# A nanobody against a bacterial thioredoxin family protein

The surface we looked at belongs to a bacterial thioredoxin family protein. It takes in an exposed strand edge, the helix beside it, and a charged stretch near the N-terminus.

The target sequence: MPHIDDKGRRIMSVIRLLHTEGCHAYHEAFDEIEKALKEKGLPVRFEAVLITSEKEASEHKFFGSPAVQVNGQDVDPKAKMVTKYGASSCRPYFWKGKSYDYPPKEMILESLK

The starting nanobody: QVQLVESGGGLVQAGGSLTLSCVASGRTESILTMGWFRQAPGKEREFVAAIRWIGGNTNYADSVKGRFTISRDDAKNTVYLQMNSLKPEETAVYYCAADNYYGDPMEPDTVDYWGQGTQVTVSS

Predicted structure:
Amino acid sequence: MPHIDDKGRRIMSVIRLLHTEGCHAYHEAFDEIEKALKEKGLPVRFEAVLITSEKEASEHKFFGSPAVQVNGQDVDPKAKMVTKYGASSCRPYFWKGKSYDYPPKEMILESLK
Amino acid sequence: QVQLVESGGGLVQAGGSLTLSCVASGRTESILTMGWFRQAPGKEREFVAAIRWIGGNTNYADSVKGRFTISRDDAKNTVYLQMNSLKPEETAVYYCAADNYYGDPMEPDTVDYWGQGTQVTVSS
Repeated sequence: MPHIDDKGRRIMSVIRLLHTEGCHAYHEAFDEIEKALKEKGLPVRFEAVLITSEKEASEHKFFGSPAVQVNGQDVDPKAKMVTKYGASSCRPYFWKGKSYDYPPKEMILESLK
Repeated sequence: QVQLVESGGGLVQAGGSLTLSCVASGRTESILTMGWFRQAPGKEREFVAAIRWIGGNTNYADSVKGRFTISRDDAKNTVYLQMNSLKPEETAVYYCAADNYYGDPMEPDTVDYWGQGTQVTVSS
């Protein structure tokens, strides 16, 4: 369902890239977001969010860097099983038999309508 | 917050060339589009050119196509506007603009961040 952003523009989603300081996979995650947006072509609002504390991690439902959220929901289906959040280190992603240090484009595309 | 700083404005003869630069600083990792607007005395601010980080697509006002080129340097968070074959009517304050938005073209009412502007004067 399309939304209206704070400037009156129609958007389909808000995408957040959440990360800790010095996250090695930040740029790879950003590249995957770019690939997904280029392929999908729908209007979105983008936010980069630096997580610096356990409080911030809890507030953003963050449990490992980097994380990508679409409309506040982590793109990894396995995130629904997470019960503890934290500002700690890297998290692995698994998609169709492959492992990644960042969410692959296909995982992001599945979260975009 | 994002700060945008323009440079490269000045006085140039008609038919001449000028390169404008805009450096973005601050929370720049959220920027998806940068561009240029201009405002002549007594006129509304008008779109000149934009470039999207995603895909690298460029878009130009019809009045400047073929004469102006927008480009970027990702490492420096900098956007350039190469202006060739300048006309006296292109005398204006040129403003850098930036958005955290992927979608429709930039419009003055919806731009997230503005620079302070740089004066370009094209003499006859």

I numbered residues sequentially along each chain, without an antibody numbering scheme. Every structure and outcome here came from computational prediction, and nothing was measured in an assay. Each mutant was built on the best design so far and compared with it.

## The strand edge and its neighbours

In the starting model, the binder's CDR3 ran along the target strand, its N100 and Y102 hydrogen-bonding, backbone to backbone, with target F46 and V44. CDR1 and CDR2 reached the helix.

With L32→V/Y102→V in place, predicted binding stayed about level, so the starting design was kept. In CDR1, leucine had lain against target F30 and F46, while the shorter valine reached only F46. In CDR3, V102 kept the tyrosine's contact with target L37 and its backbone bond to V44, and also nestled against V44. Valine suits strands, which may explain why it was tolerated.

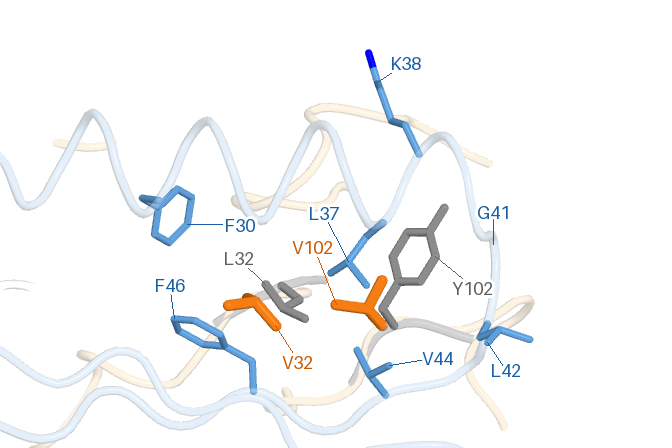
Y102→V and L32→V near target F30, L37, V44 and F46, with old side chains gray, new ones orange and target residues blue. Dashes in these pictures mark polar contacts in a single prediction; the text counts only contacts that most of the models share.

Carrying N100→F/D104→E, the binder was predicted to bind worse than the starting design. Both sites are in CDR3, where N100 had paired with target F46 and D104 had no steady partner. The model could not place this mutant reliably, and the old contacts did not explain the loss.

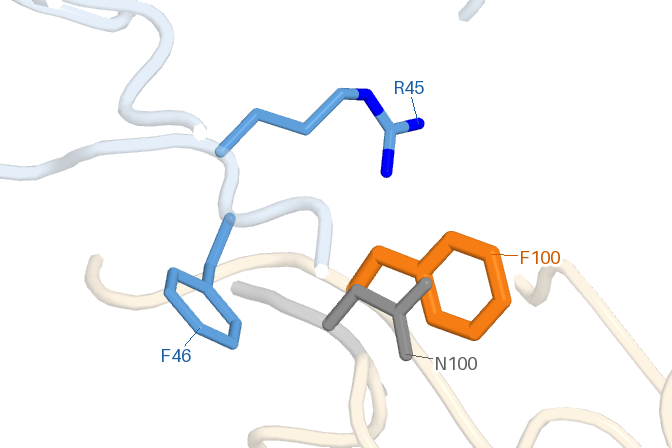
N100→F beside target R45 and F46.

The binder with N100→Y/Y101→F was expected to bind far less avidly. Its Y101 had rested among target R9, I11 and P43, a fitting place for a ring with a polar tip. Phenylalanine removed that tip while the neighbouring position grew bulkier. No dependable complex emerged, and either substitution could have been responsible.

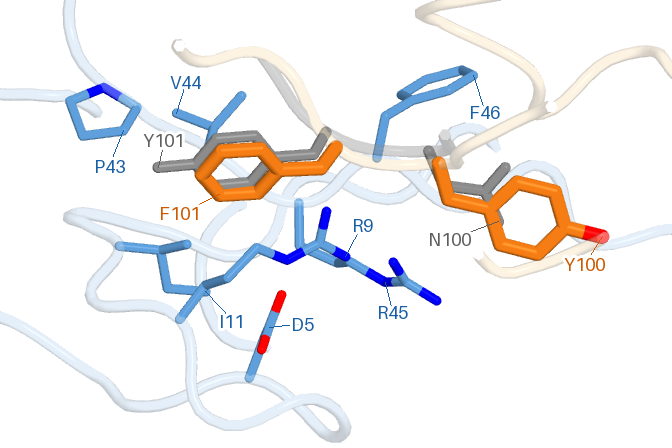
Y101→F and N100→Y near target R9, I11, P43 and F46.

For S30→D/Y101→N, the computed call was a large loss of binding. The binder's S30, in CDR1, had hydrogen-bonded to the backbone of target A48. Aspartate brought a negative charge near target E47, and asparagine gave up the ring at 101. Both were plausible costs, though the mutant's position was too uncertain to check.

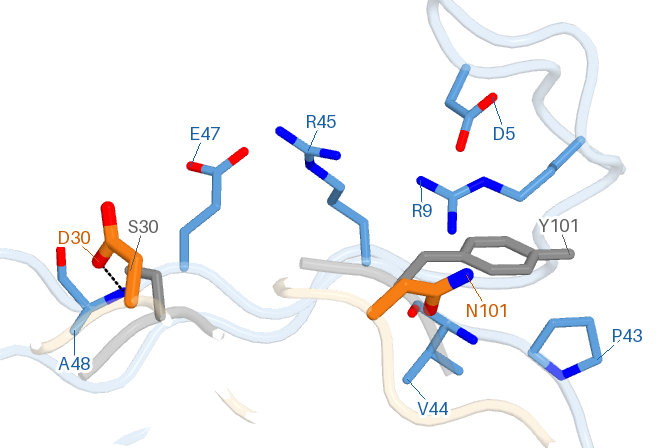
Y101→N and S30→D near target R9, P43, E47 and A48.

I'd also call Y101→N/V111→Q a heavy loser for predicted binding, again without a trustworthy complex. The binder's V111, late in CDR3, had only grazed target K7. Since this mutant and the previous one shared Y101→N, I suspected that a small amide could not replace the ring against target I11 and P43.

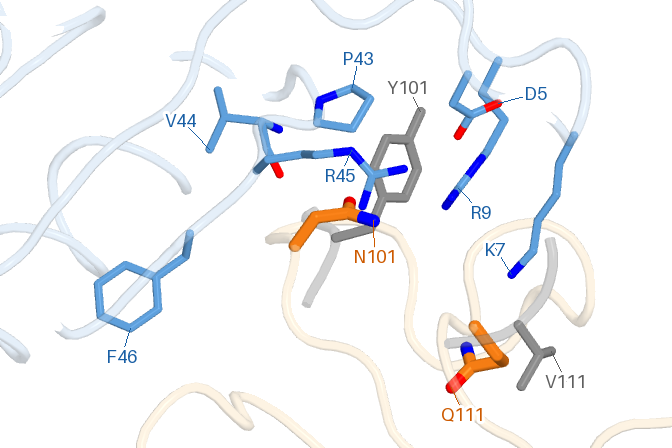
Y101→N and V111→Q near target K7, R9 and P43.

With T33→A/N57→S/N100→F in place, predicted binding rose, and this became the best design so far. Binder positions 33 in CDR1 and 57 in CDR2 had no steady target contact before or after. F100 kept the backbone pairing with target F46, which does not require a particular side chain. Elsewhere, the backbone of binder G55 gained a hydrogen bond to target E34. The loops may have settled differently, but no single substitution could take the credit; N100→F had already lost in other company.

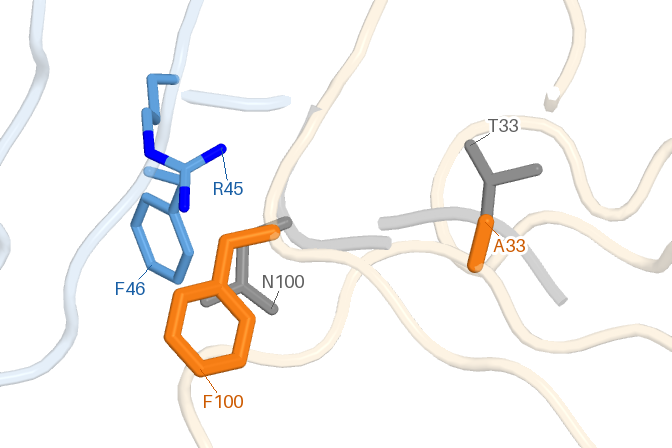
N100→F and T33→A, with target R45 and F46.

## The helix and the basic patch

Carrying L32→A/F100→N/T110→Y, the binder was predicted to bind far worse than that new best, and its placement became unreliable. Alanine removed most of the side chain that had met target F30 and F46, and position 100 reverted to asparagine. In CDR3, T110 had leaned on target R9 and bonded to it through the backbone, so tyrosine may have been too large there.

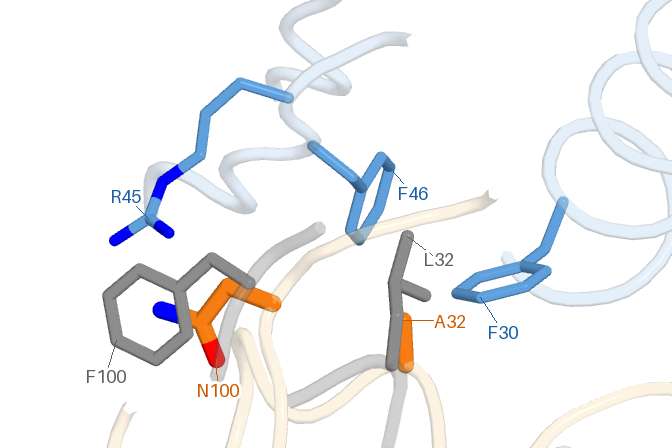
F100→N and L32→A near target F30, R45 and F46.

The binder with G55→K/T110→E was expected to bind far less avidly. Charge alone looked favourable, with lysine near target E34 and glutamate near target R9. But the original residues had both made backbone hydrogen bonds, and glycine allows turns that other residues find difficult. Local shape may have mattered more, although no reliable complex was available to show it.

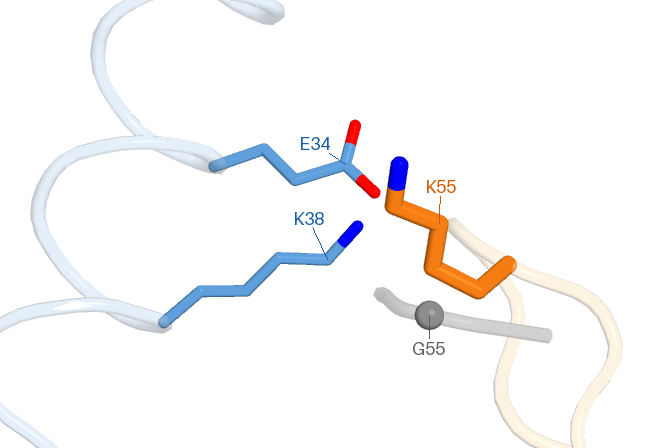
G55→K near target E34 and K38, with the mutant laid onto the earlier design's pose.

The predicted call for G55→S/D99→L/Y101→L was another large loss. In CDR3, D99 had formed a salt bridge with target R9, which leucine cannot make. The mutant also lost the ring at 101 and the glycine facing target E34. The model found no convincing arrangement, and I could not separate these costs.

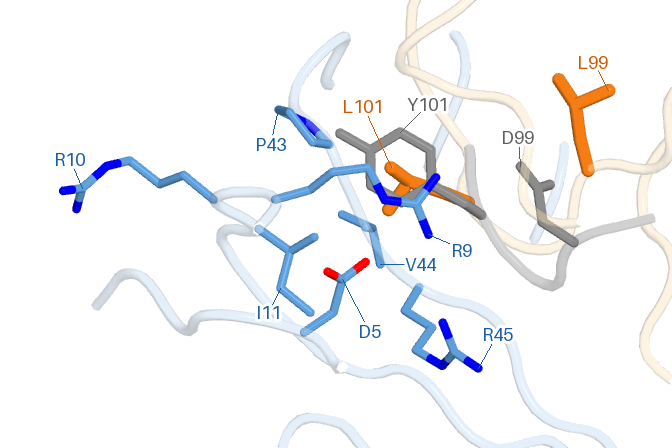
Y101→L and D99→L near target R9, I11 and P43.

I'd call E29→G/L32→G/F100→D a severe loser in the prediction, with no settled binding position. The binder's E29, in CDR1, had only brushed target Y26, F46 and A48. Glycine at 32 removed the hydrophobic contact with target F30 and F46, and the new glycines may have loosened CDR1. Aspartate also put a charge beside the backbone pairing with target F46.

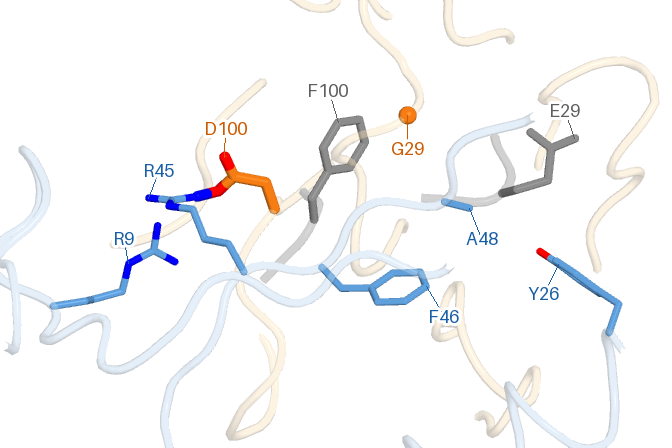
F100→D and E29→G near target Y26, R45, F46 and A48.

## The rim of the interface

With R27→N/D104→E in place, modelled binding rose, and both substitutions were carried forward. In CDR1, R27 had formed a salt bridge with target E47, whereas asparagine just skimmed A48. Position 104 still had no steady partner, and binder D112 lost its salt bridge to target R9. These contacts did not explain the gain, and they showed why tallying salt bridges can mislead.

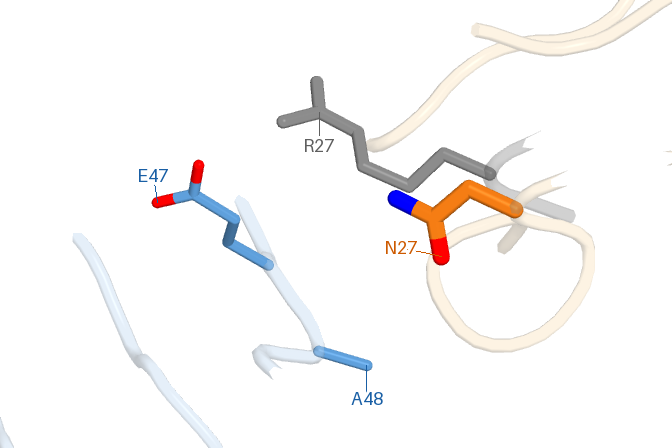
R27→N beside target E47 and A48.

Carrying E29→T/G55→I, the binder was predicted to bind far worse than the best design so far. In that design, its E29 hydrogen-bonded to target H19, and its G55 lay lightly against target E34 and K38. Threonine may have been too short to reach the histidine, and branched isoleucine may have strained CDR2. The mutant could not be placed with confidence.

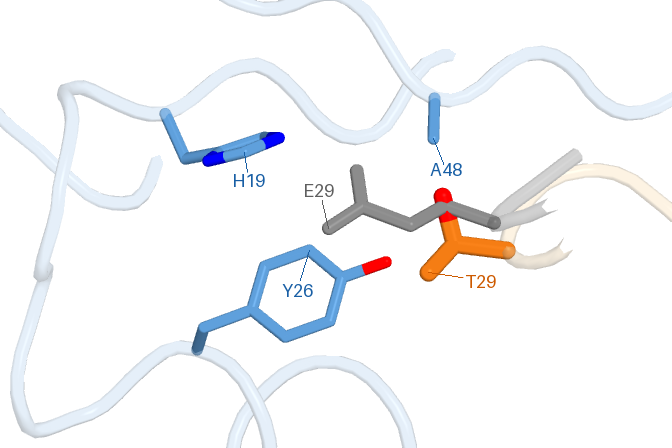
E29→T near target H19, Y26 and A48.

The binder with R52→S/P105→D was expected to bind more avidly, and it became the best design so far. Neither position, in CDR2 and CDR3 respectively, had a steady target contact before or after. However, binder I54 now reached target L37, and binder D112 regained its salt bridge with target R9. I inferred an indirect effect, perhaps because removing a long arginine and a rigid proline let the loops adjust.

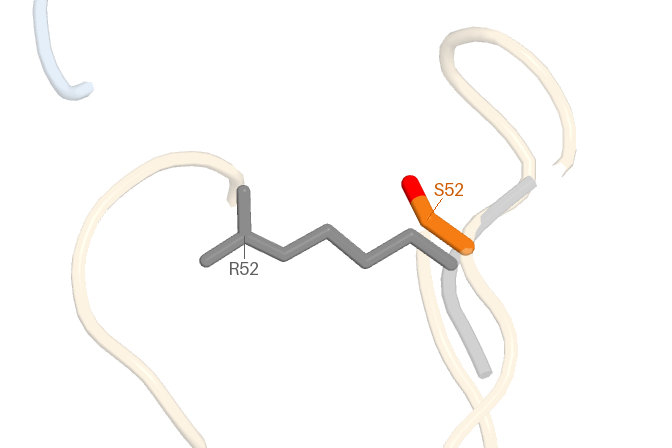
R52→S, with no target residue close enough to be drawn.

## Across the helix and strand

For I54→A/F100→Y/Y102→H, the computed call was a large loss of binding, with no dependable complex. The binder's I54 had lain against target E34 and L37, and its Y102 also met L37. Alanine and the more polar histidine probably covered that leucine less well. Tyrosine added a hydroxyl beside the pairing with target F46, to unknown effect.

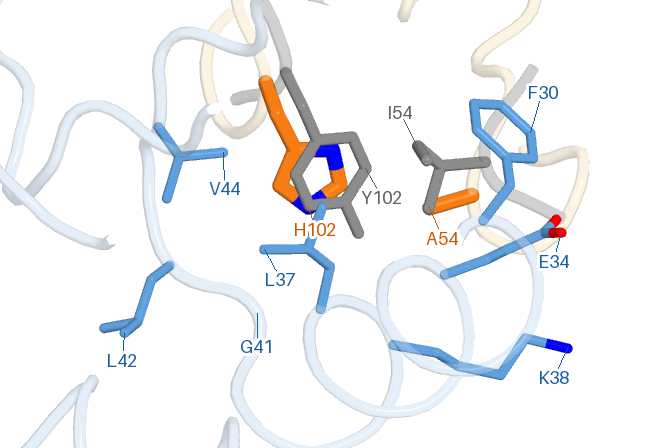
Y102→H and I54→A near target E34, L37 and V44.

I'd call E29→L/F100→G/D112→E a loser for predicted binding, though a less severe one. L29 traded the hydrogen bond to target H19 for nonpolar contact with H19, Y26 and A48. Even glycine at 100 kept the backbone pairing with target F46. At the end of CDR3, E112 no longer sat near the like charge of target D6 and still bridged to R45, but it lost R9.

Binder T110 also lost its backbone bond to target R9. New contacts from binder N27, W53 and Y101, to target A48, F30 and V44 respectively, apparently did not compensate.

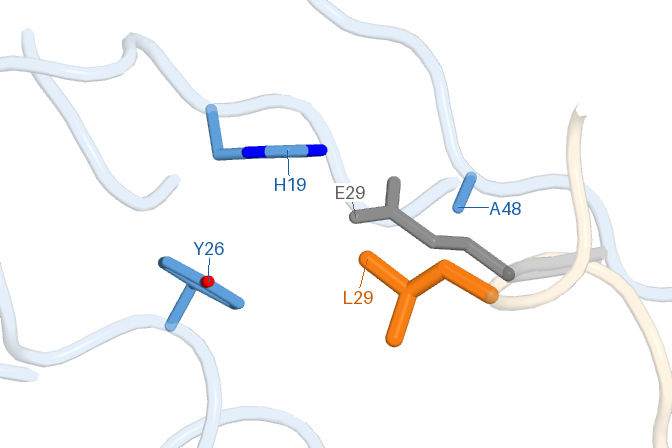
E29→L near target H19, Y26 and A48.

With I54→P/G55→H in place, predicted binding fell steeply. This part of CDR2 had supplied both the contact with target E34 and L37 and a backbone bond to E34. Proline restricts the backbone, and histidine added bulk where there had been none. The turn may have been distorted, but the modelled complex was too uncertain to say.

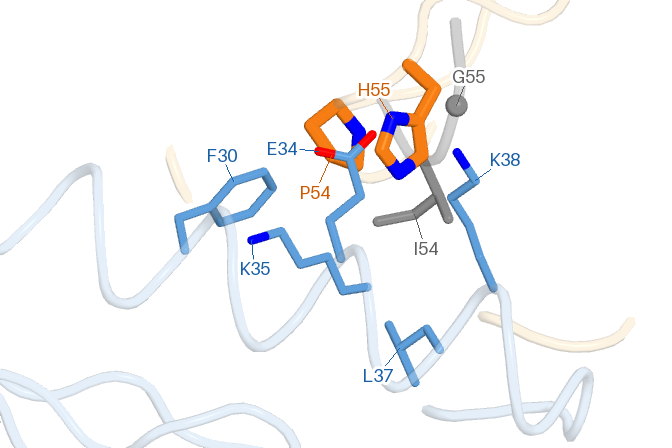
I54→P and G55→H near target E34, L37 and K38, with the mutant laid onto the earlier design's pose.

Carrying Y101→F/G103→N, the binder was predicted to bind far worse and had no reliable placement. By now its Y101 also hydrogen-bonded to the backbone of target R10, and phenylalanine lacks the hydroxyl for such a bond. Binder G103 had only grazed target P43, but its flexibility may have mattered to CDR3 too.

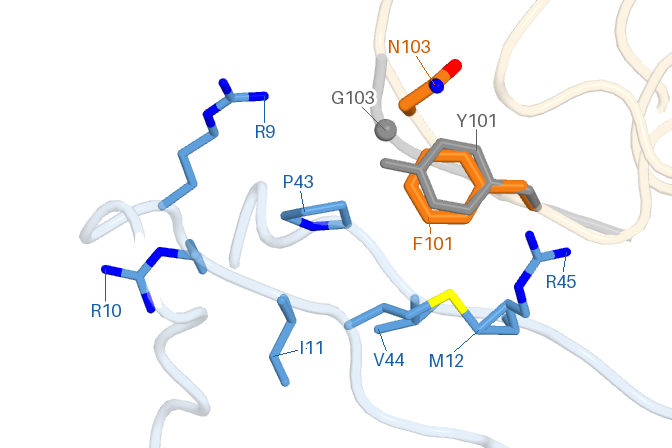
Y101→F and G103→N near target R9, R10, I11 and P43.

The binder with I54→N/D109→E was expected to bind far less avidly. N54 met target F30 and E34 and hydrogen-bonded to D31 and E34, but lost L37. In CDR3, position 109 gave up its faint contact with target K7, while F100 gained contact with target R45. My inference was that the new polar bonds, which compete with water, did not repay the lost hydrophobic contact.

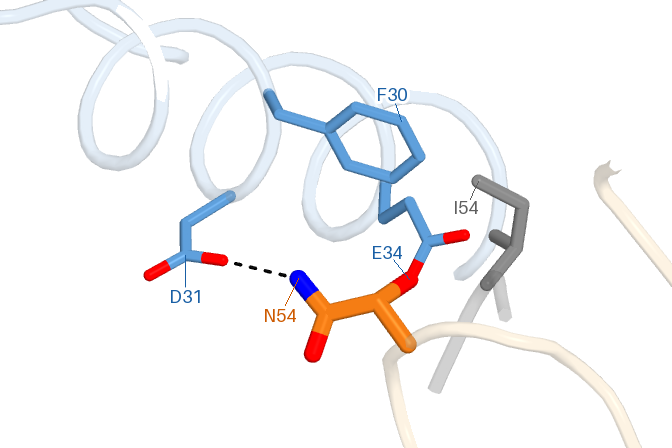
I54→N near target F30, D31 and E34, with the old binder laid onto the new pose.

## What the target wants

The best design overall carried R27→N/T33→A/R52→S/N57→S/N100→F/D104→E/P105→D. It was predicted to bind far better than the start, with a confidently modelled interface.

Its sequence: QVQLVESGGGLVQAGGSLTLSCVASGNTESILAMGWFRQAPGKEREFVAAISWIGGSTNYADSVKGRFTISRDDAKNTVYLQMNSLKPEETAVYYCAADFYYGEDMEPDTVDYWGQGTQVTVSS

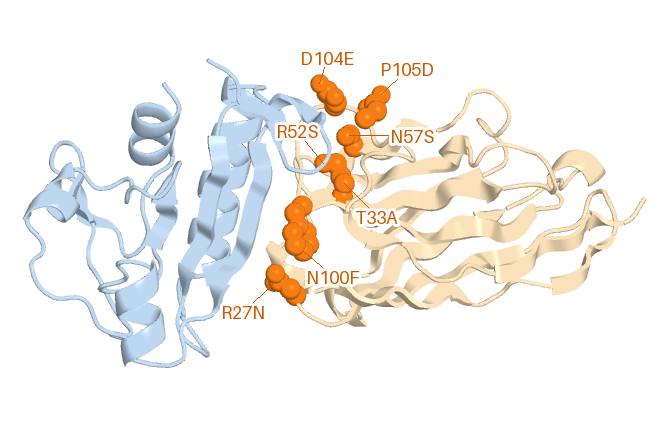
The whole final complex, with the target pale blue, the binder pale orange and side chains that differ from the start as orange spheres.

The predictions favored a CDR3 whose backbone at 100 and 102 paired with target F46 and V44. Between them, they favored tyrosine at 101, its ring against target R9, I11 and P43 and its hydroxyl available to the R10 backbone. Every mutant replacing it lost heavily, though each carried other substitutions.

They also favored hydrophobic side chains facing target F30, F46 and L37: leucine at binder 32, isoleucine at 54 and tyrosine at 102, with valine tolerated at 32 and 102 together. Around these, the preferred design kept glycine at 55 by target E34, E29 and S30 for hydrogen bonds to target H19 and A48, and D99, T110 and D112 against the target's basic patch of K7, R9 and R45.

The predicted gains came from combinations that mostly changed residues without steady target contacts. So the predictions favored exploring those supporting positions, while avoiding very small or polar replacements at 32 and 54, any side chain at 55, longer or bulkier residues at 110, and the loss of tyrosine at 101.